# Reviewing a minibinder against an SCP2 domain-containing protein

The target, an SCP2 domain-containing protein from bacterium ADurb.Bin236 (possibly one domain of it): MPVFKDTEDMYATLVPFFNKLKDHPDIGPKIMASGLVIQFRYTDPDAVITIDCPKEVIIQGEIEGEPTVTMSMKSLTAHKFWLGKVSLMVAITKRDIVAKGPIPAIMKLLPIIKNSYAMYEEYLKEIGKADKITDWN

The starting design, a 73-residue minibinder: SEREEERREAERNLARWKREFREYKAEILEQLRRRARSGGRDRRYDEMAEEAFEAFREMEEELAAADRDLARQ

Here is the predicted structure of the unmutated complex.
């Protein structure tokens, strides 16, 4: 069974997770204070999710403006990334993740992302996807 | 070969990130020096410095992981 069945499954899984990060009392304010417009572009299946920090919203789908940072990867890579199984810089150097944006923006994300891994694993358990924590064959 | 070209691209990519990080780190350290000279080392200075050094450490760890991964090729 694939981790994500289709684009709708990606949105149904990841958009609520991104909103959980946004609403977290410690992590959320730090993300929003970055002032970034962070776009994740996924493939296989396709999905586009944007964290608009100035507006404090999670946007599903394409946006009108230009993001500050774009992170492109396969959906399986995204799953492994949020589980903390993928080193960001290793993935970027191998082009498993294509990151576009200024270094200061990406540097602001690193400590925030690292603190979010436990949230993703716990979230998967809450939504009945605990089997996807280790089984993604 | 395609594998050799992929390795060279990875090396160039990592080198670019190291250079940009070094430049950013130098900029932030200079900002901290200016604040120390003008406002002293108060609580806000300590908070700024702590946040900066945590971010430096995290990025340095990520760059080191990428170095180790590339060396295994």
């Amino acid at each position: 069974m694939p981790v994500f069945k289709d684009t709708e499954d990606m949105y149904a899984t990841l958009v609520p997770f991104f909103n959980k990060l946004k609403d977290h009392p410690d992590i959320g304010p730090k993300i929003m204070a970055s002032g970034l417009v962070i776009q994740f572009r996924y493939t296989d299946p396709d999905a586009v999710i944007t964290i608009d920090c100035p507006k404090e919203v999670i946007i599903q789908g394409e946006i009108e403006g230009e993001p500050t940072v774009t992170m492109s990867m396969k959906s399986l890579t995204a799953h492994k990334f949020w589980l903390g199984k993928v080193s960001l810089m290793v993935a970027i150097t191998k082009r498993d993740i294509v990151a576009k944006g200024p270094i200061p923006a990406i540097m602001k994300l690193l400590p925030i992302i690292k603190n979010s891994y436990a949230m993703y694993e716990e979230y998967l358990k809450e939504i009945g996807k605990a089997d996807k924590i280790t089984d993604w064959n | 070969s395609e594998r050799e070209e992929e390795r060279r691209e990875a090396e160039r990519n990592l080198a670019r990130w190291k250079r940009e990080f070094r430049e950013y780190k130098a900029e932030i350290l200079e900002q901290l020096r200016r604040r120390a000279r003008s406002g002293g080392r108060d609580r806000r200075y300590d908070e700024m410095a702590e946040e900066a050094f945590e971010a430096f450490r995290e990025m340095e760890e990520e760059l080191a992981a990428a170095d180790r991964d590339l060396a295994r090729q």

The site ran from target S87 to K114 and was mostly helical. It combined nonpolar side chains, including M89, I92, I103, M107 and L110, with the positive charges of K94, R95, K108 and K114. The binder faced it with two helices. Below, residues numbered 87 or higher belong to the target, and lower numbers to the binder.

All structures and effects on binding were computed, not measured. A script chose the substitutions, and each mutant was made from the running best and compared with it.

## 1. L14→S and E62→V

This mutant underperformed the starting design in silico by a wide margin and was dropped. L14, in helix 1, had only grazed target T93. E62, in helix 2, had hydrogen-bonded to target S87 and the backbone of L88 and M89, while also resting against M89. Valine cannot make such bonds, a plausible cost, but the mutant could not be placed reliably and the two substitutions were not separated.

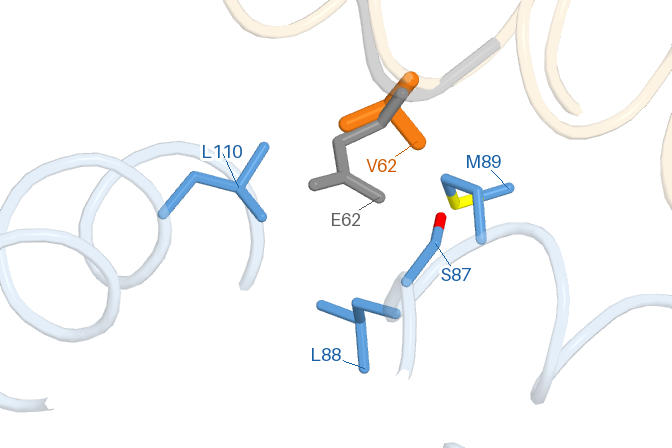
E62→V laid onto the earlier design's pose near target S87, L88 and M89, with the old side chain gray, the new one orange and target residues blue. In every panel, a dashed line is a polar contact in that particular model; the description keeps to bonds found in a majority of the models.

## 2. E62→F

The predicted effect of E62→F was strongly negative, and the starting design stayed. No dependable pose emerged. Phenylalanine offers ample nonpolar surface but nothing like a carboxylate to accept hydrogen bonds from a serine hydroxyl or backbone amides, which probably mattered more here.

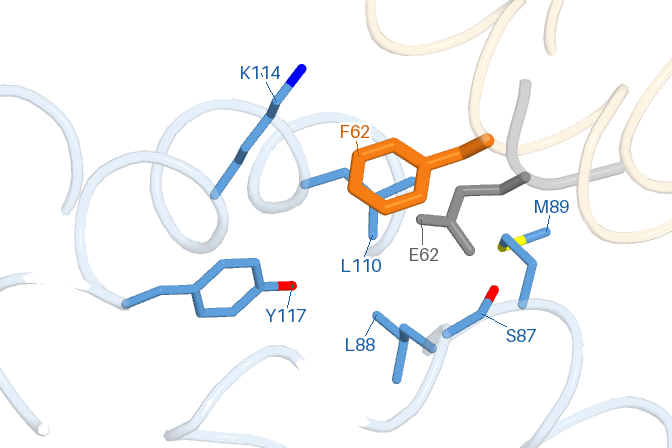
E62→F with target S87, L88, M89, L110, K114 and Y117.

## 3. Y24→L

With Y24→L, the design underperformed in silico and was not kept. The tyrosine, in helix 1, had lain against target P104 and M107. Leucine is shorter and lacks a flat ring, so it may have covered them less well, although the mutant's placement was too uncertain to confirm this.

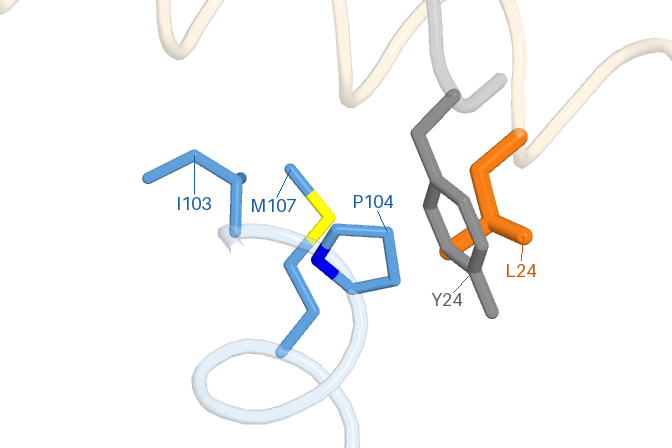
Y24→L with target I103, P104 and M107.

## 4. F21→E

F21→E had a negative predicted effect and was set aside. The helix 1 phenylalanine had contacted target M107, and aromatic rings pair well with methionine. A carboxylate would be costly to bury against that nonpolar side chain. This remained an inference, since the mutant had no trustworthy pose.

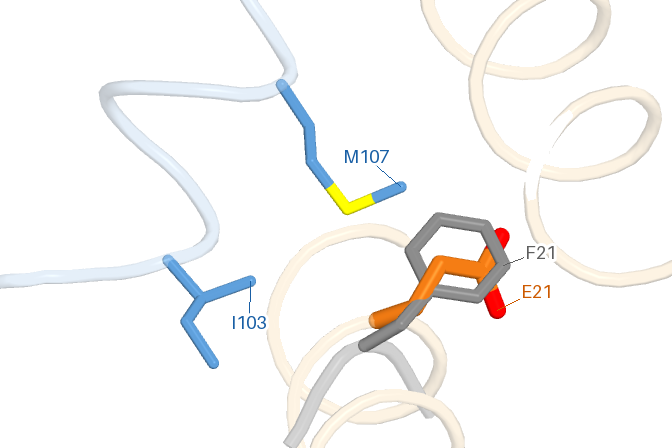
F21→E with target I103 and M107.

## 5. E62→L

The E62→L mutant heavily underperformed in silico, leaving the starting design in place. Its position on the target was again unresolved. Leucine is close to glutamate in size, so bulk alone was an unlikely cause. Valine, phenylalanine and leucine all lack the ability to hydrogen-bond to target S87 and the neighboring backbone, the simplest explanation for their shared outcome.

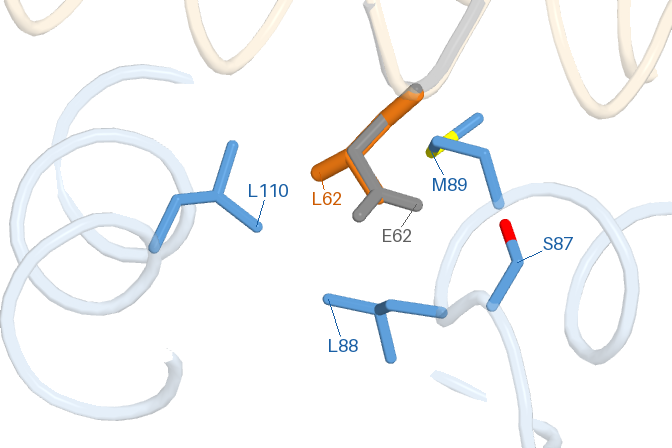
E62→L laid onto the earlier design's pose near target S87, L88, M89 and L110.

## 6. A65→K

For A65→K the predicted effect was strongly positive, and the mutant became the running best. Like the alanine, the helix 2 lysine only brushed target S87 and V90, so its own contacts did not explain the gain. Elsewhere, binder N13 gained a hydrogen bond to the backbone of target T93, F21 reached I103, and F56 reached M107. The binder may have settled differently as a whole.

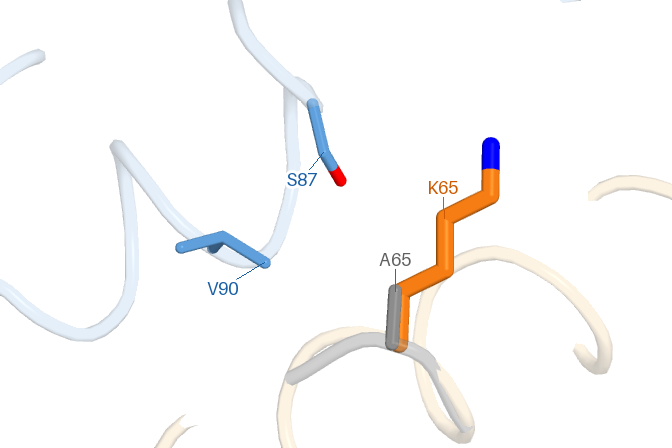
A65→K with target S87 and V90.

## 7. M59→F

This substitution had a large negative predicted effect and was discarded. M59, in helix 2, had touched target M89, I103, M107 and L110, whereas phenylalanine kept only M89 and M107. Binder E54 and A55 gained contacts with target P111 and K108, but helix 1 suffered: N13 lost its hydrogen bond to the I92 backbone, W17 lost I106, and F21 lost I103. A rigid ring apparently could not follow the space that flexible methionine filled.

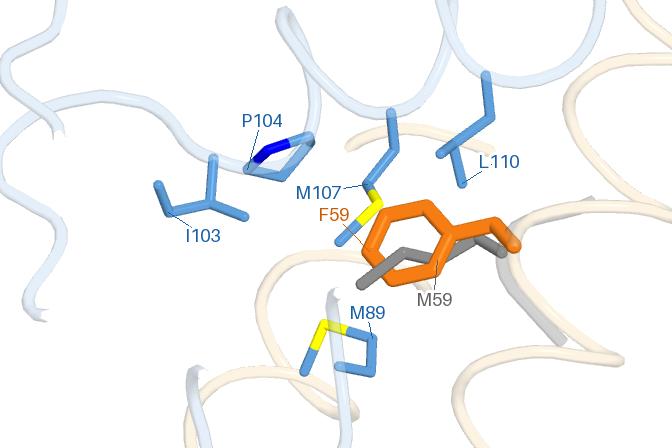
M59→F with target M89, I103, P104, M107 and L110.

## 8. A55→I

The A55→I mutant outperformed the running best in silico and replaced it. The helix 2 alanine had hardly reached target M107, while isoleucine lay against M107, K108 and P111. The larger nonpolar side chain probably filled unused space. Around it, binder N13, E20 and Y24 gained contacts with target T93, I103 and K108, respectively, while F21 and Y24 left I103 and F56 left M107.

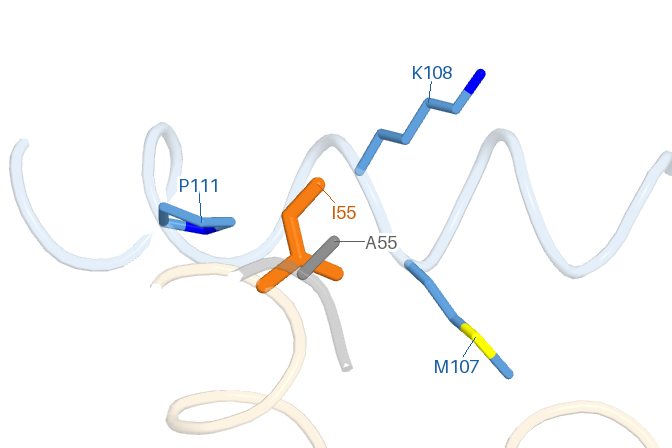
A55→I with target M107, K108 and P111.

## 9. M59→F

In the design carrying I55, the predicted effect of M59→F was negative, and methionine was retained. The ring again kept target M89 and M107 but gave up L110. Binder Y24 also lost target K108, and new contacts from W17 to A99 and E58 to L110 did not compensate. Seen in both backgrounds, the loss suggested that position 59 needed the right shape as well as nonpolar character.

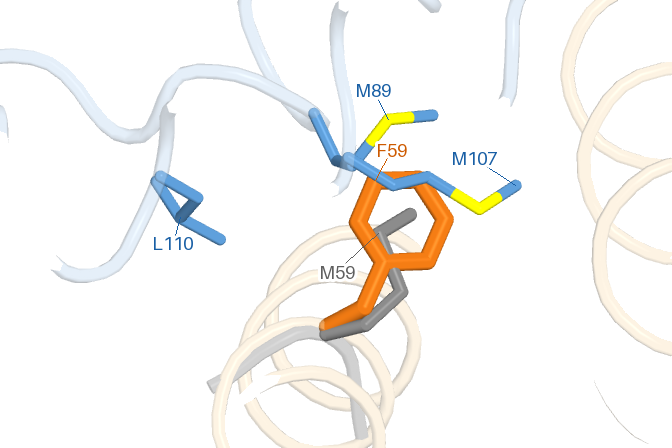
M59→F with target M89, M107 and L110.

## 10. E58→L and D69→F

Together these helix 2 substitutions outperformed the running best in silico, and both were carried forward. E58 had touched target P111 and K114, forming a salt bridge with the latter; leucine touched both and added L110. D69 had touched target V90 and formed a salt bridge with K94; phenylalanine lay against both.

Binder R16 and L70 gained contacts with target I103 and T93. Meanwhile, N13 lost its contacts with T93, E61 lost its salt bridge to K114, and R57 came near the like charge of K114. Nonpolar contact, including with the lysines' hydrocarbon stems, seemed to outweigh the exposed charge pairs, though neither substitution could be credited alone.

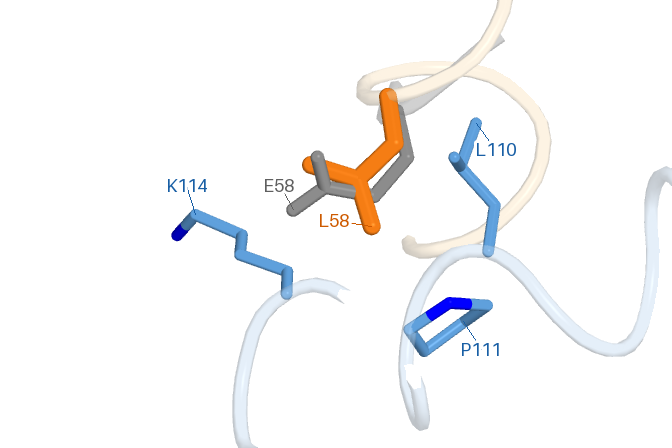
E58→L with target L110, P111 and K114.

## 11. E9→A and E23→D

The predicted effect of this pair was neutral, so the running best was unchanged. E9, in helix 1, had touched target R95 and formed a salt bridge with it, and alanine made no lasting contact. Position 23 had no stable contact with the target as either acid. The salt bridge appeared dispensable, perhaps because water competes well for exposed charges.

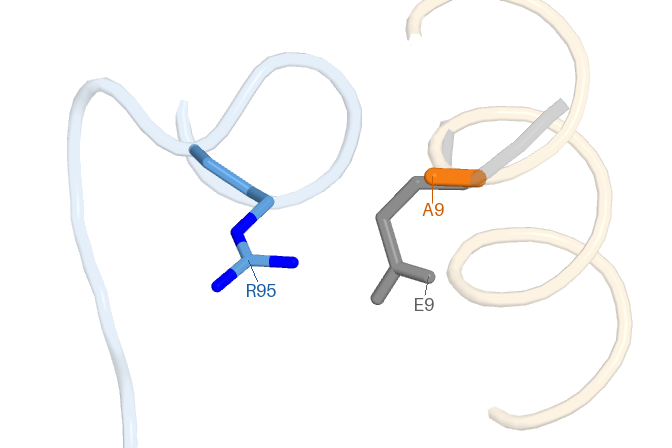
E9→A with target R95.

## 12. A10→N and M59→D

The mutant fell far short of the running best in silico and was rejected. In helix 1, N10 kept alanine's contact with target T93, added K94 and hydrogen-bonded to R95. D59, however, kept only target M107, losing M89 and L110. Binder R16 lost I103, and Y24 and I55 both lost M107. A short, charged side chain in a nonpolar patch was the likelier cause, although it was not tested alone.

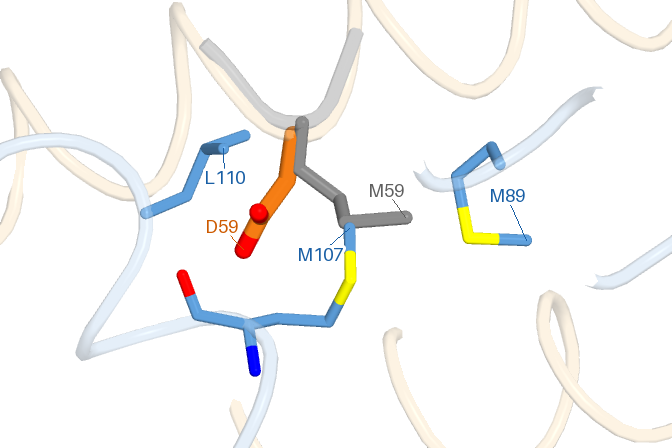
M59→D with target M89, M107 and L110.

## 13. W17→V and M59→F

A strongly negative predicted effect followed these substitutions, and neither was kept. W17, in helix 1, had spanned target M89, I92, I103, I106 and M107, while valine reached only M89. F59 touched P104 and M107 but lost M89 and L110. Binder R16 lost I103, and F21 and Y24 lost M107, despite new hydrogen bonds from N13 and E20 to the target backbone. Removing the broad indole probably left a gap, but M59→F had already been unfavorable alone, so tryptophan's share was uncertain.

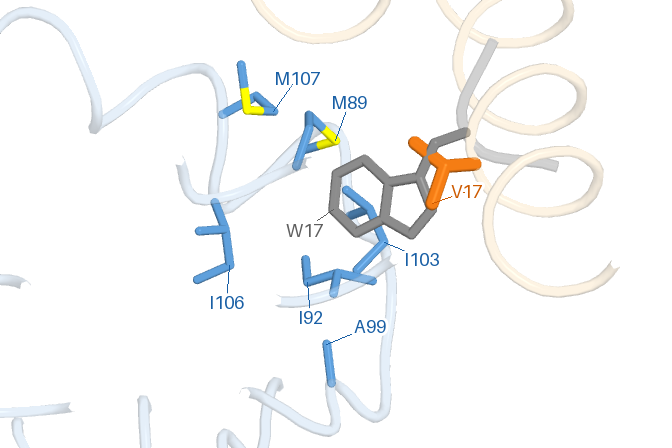
W17→V with target M89, I92, A99, I103, I106 and M107.

## 14. A10→Y and N13→I

This mutant outperformed the running best in silico, and both helix 1 substitutions were adopted. Tyrosine extended alanine's contact with target T93 to K94. Isoleucine exchanged asparagine's hydrogen bond to the I92 backbone for contact with I92, T93 and R95. Broader coverage of this stretch plausibly repaid the lost bond, though the gain belonged to the pair.

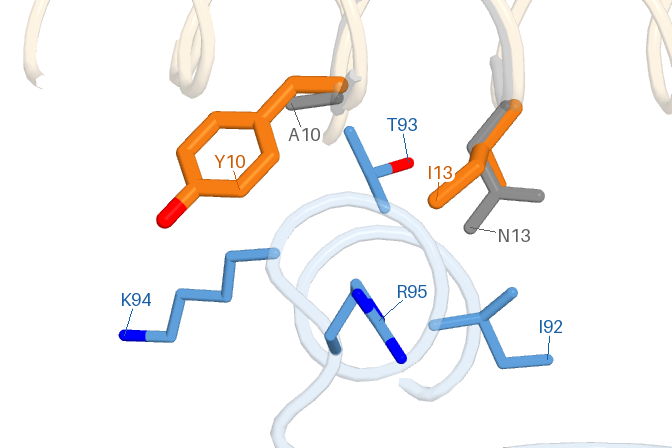
A10→Y and N13→I with target I92, T93, K94 and R95.

## 15. Y10→Q and L14→Q

In silico, the mutant performed about as well as the running best and was not adopted. Q10 touched target T93 and K94, as tyrosine had. L14 had only skimmed M89 and T93, and Q14 skimmed T93. Binder E6 gained a salt bridge to target R95, while I13 lost T93. Position 10 therefore seemed not to need a ring, nor position 14 a nonpolar side chain.

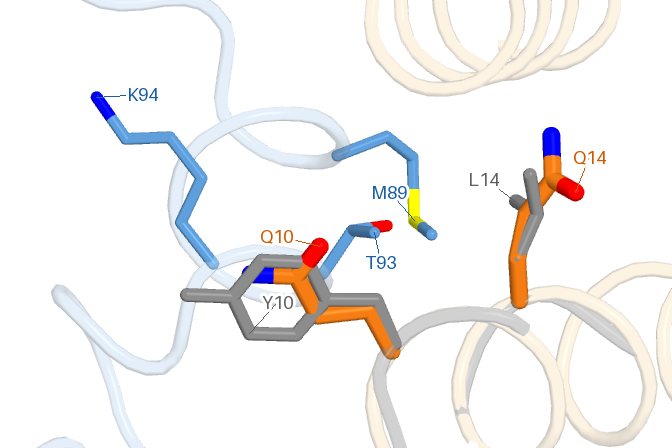
Y10→Q and L14→Q with target M89, T93 and K94.

## 16. E20→K

E20→K had no appreciable predicted effect, and glutamate stayed. Both side chains leaned on target I103 from helix 1. Since reversing the charge changed little, the contact probably came from the hydrocarbon stem that the two residues share.

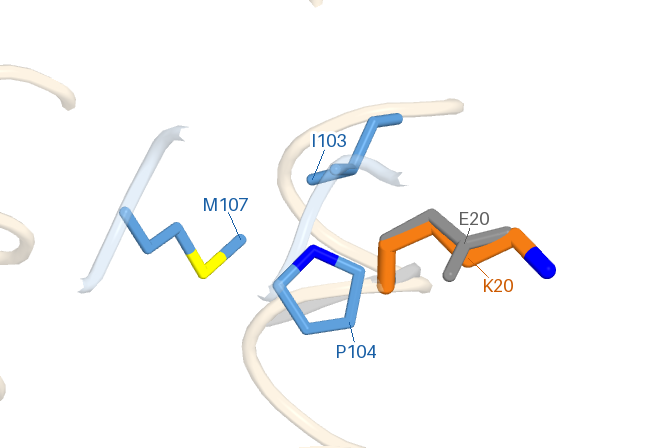
E20→K with target I103, P104 and M107.

## 17. F69→E

The F69→E mutant roughly matched the running best in silico, so phenylalanine remained. The ring had touched target V90, T93 and K94. Glutamate kept V90 and K94, lost T93 and formed a salt bridge with K94, while binder A66 gained V90. Either chemistry seemed to suit this position. That hinted that L58 mattered more in mutant 10, although the original residue here was aspartate, so the comparison was indirect.

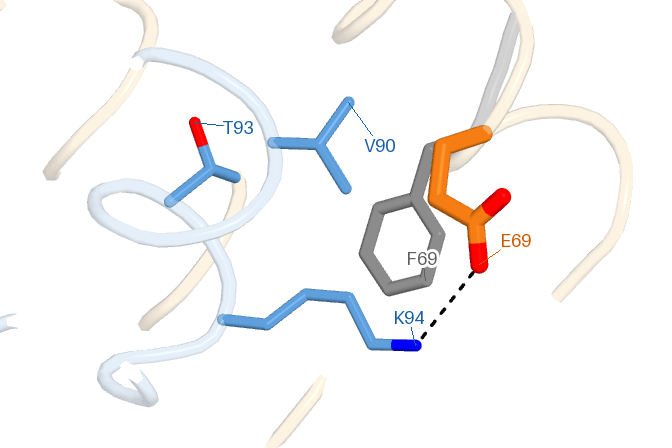
F69→E with target V90, T93 and K94.

## The overall best

The best design was mutant 14: SEREEERREYERILARWKREFREYKAEILEQLRRRARSGGRDRRYDEMAEEAFEIFRLMEEELAKADRFLARQ

It carried A10→Y, N13→I, A55→I, E58→L, A65→K and D69→F. It outperformed the starting design in silico by a wide margin, and its interface was predicted with confidence.

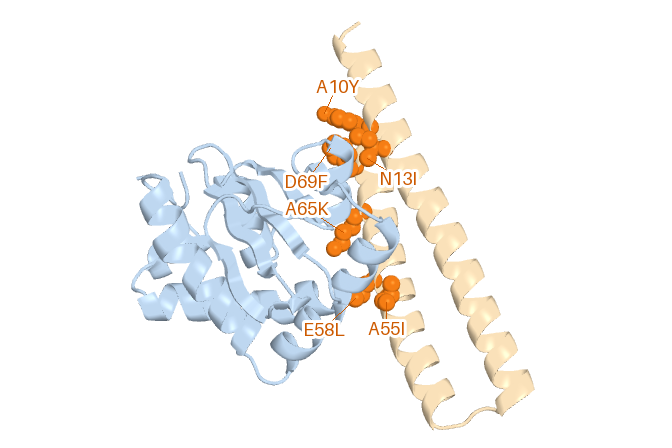
The final complex, with the target pale blue, the binder pale orange and side chains that differ from the start as orange spheres.

## What this target wants

The predictions favored a nonpolar core over target M89, I103, M107 and L110, with a polar anchor beside it. The anchor was binder E62, hydrogen-bonded to target S87 and the backbone of L88 and M89. In the core, they favored flexible methionine at 59 and aromatic rings at 21 and 24. W17 made broad contact and looked worth keeping, though it was never changed alone.

Around the core, larger nonpolar side chains were favored: isoleucine at 55 and, as parts of paired substitutions, leucine at 58 and isoleucine at 13. Lysine at 65 brought a large predicted gain without a clear local cause. Positions 9, 10, 14, 20, 23 and 69 tolerated alternatives, and salt bridges to target K94, R95 and K114 appeared optional.

The predictions argued against nonpolar residues at 62, phenylalanine or probably aspartate at 59, an acid at 21, and smaller aliphatic side chains at 24 or, less certainly, 17.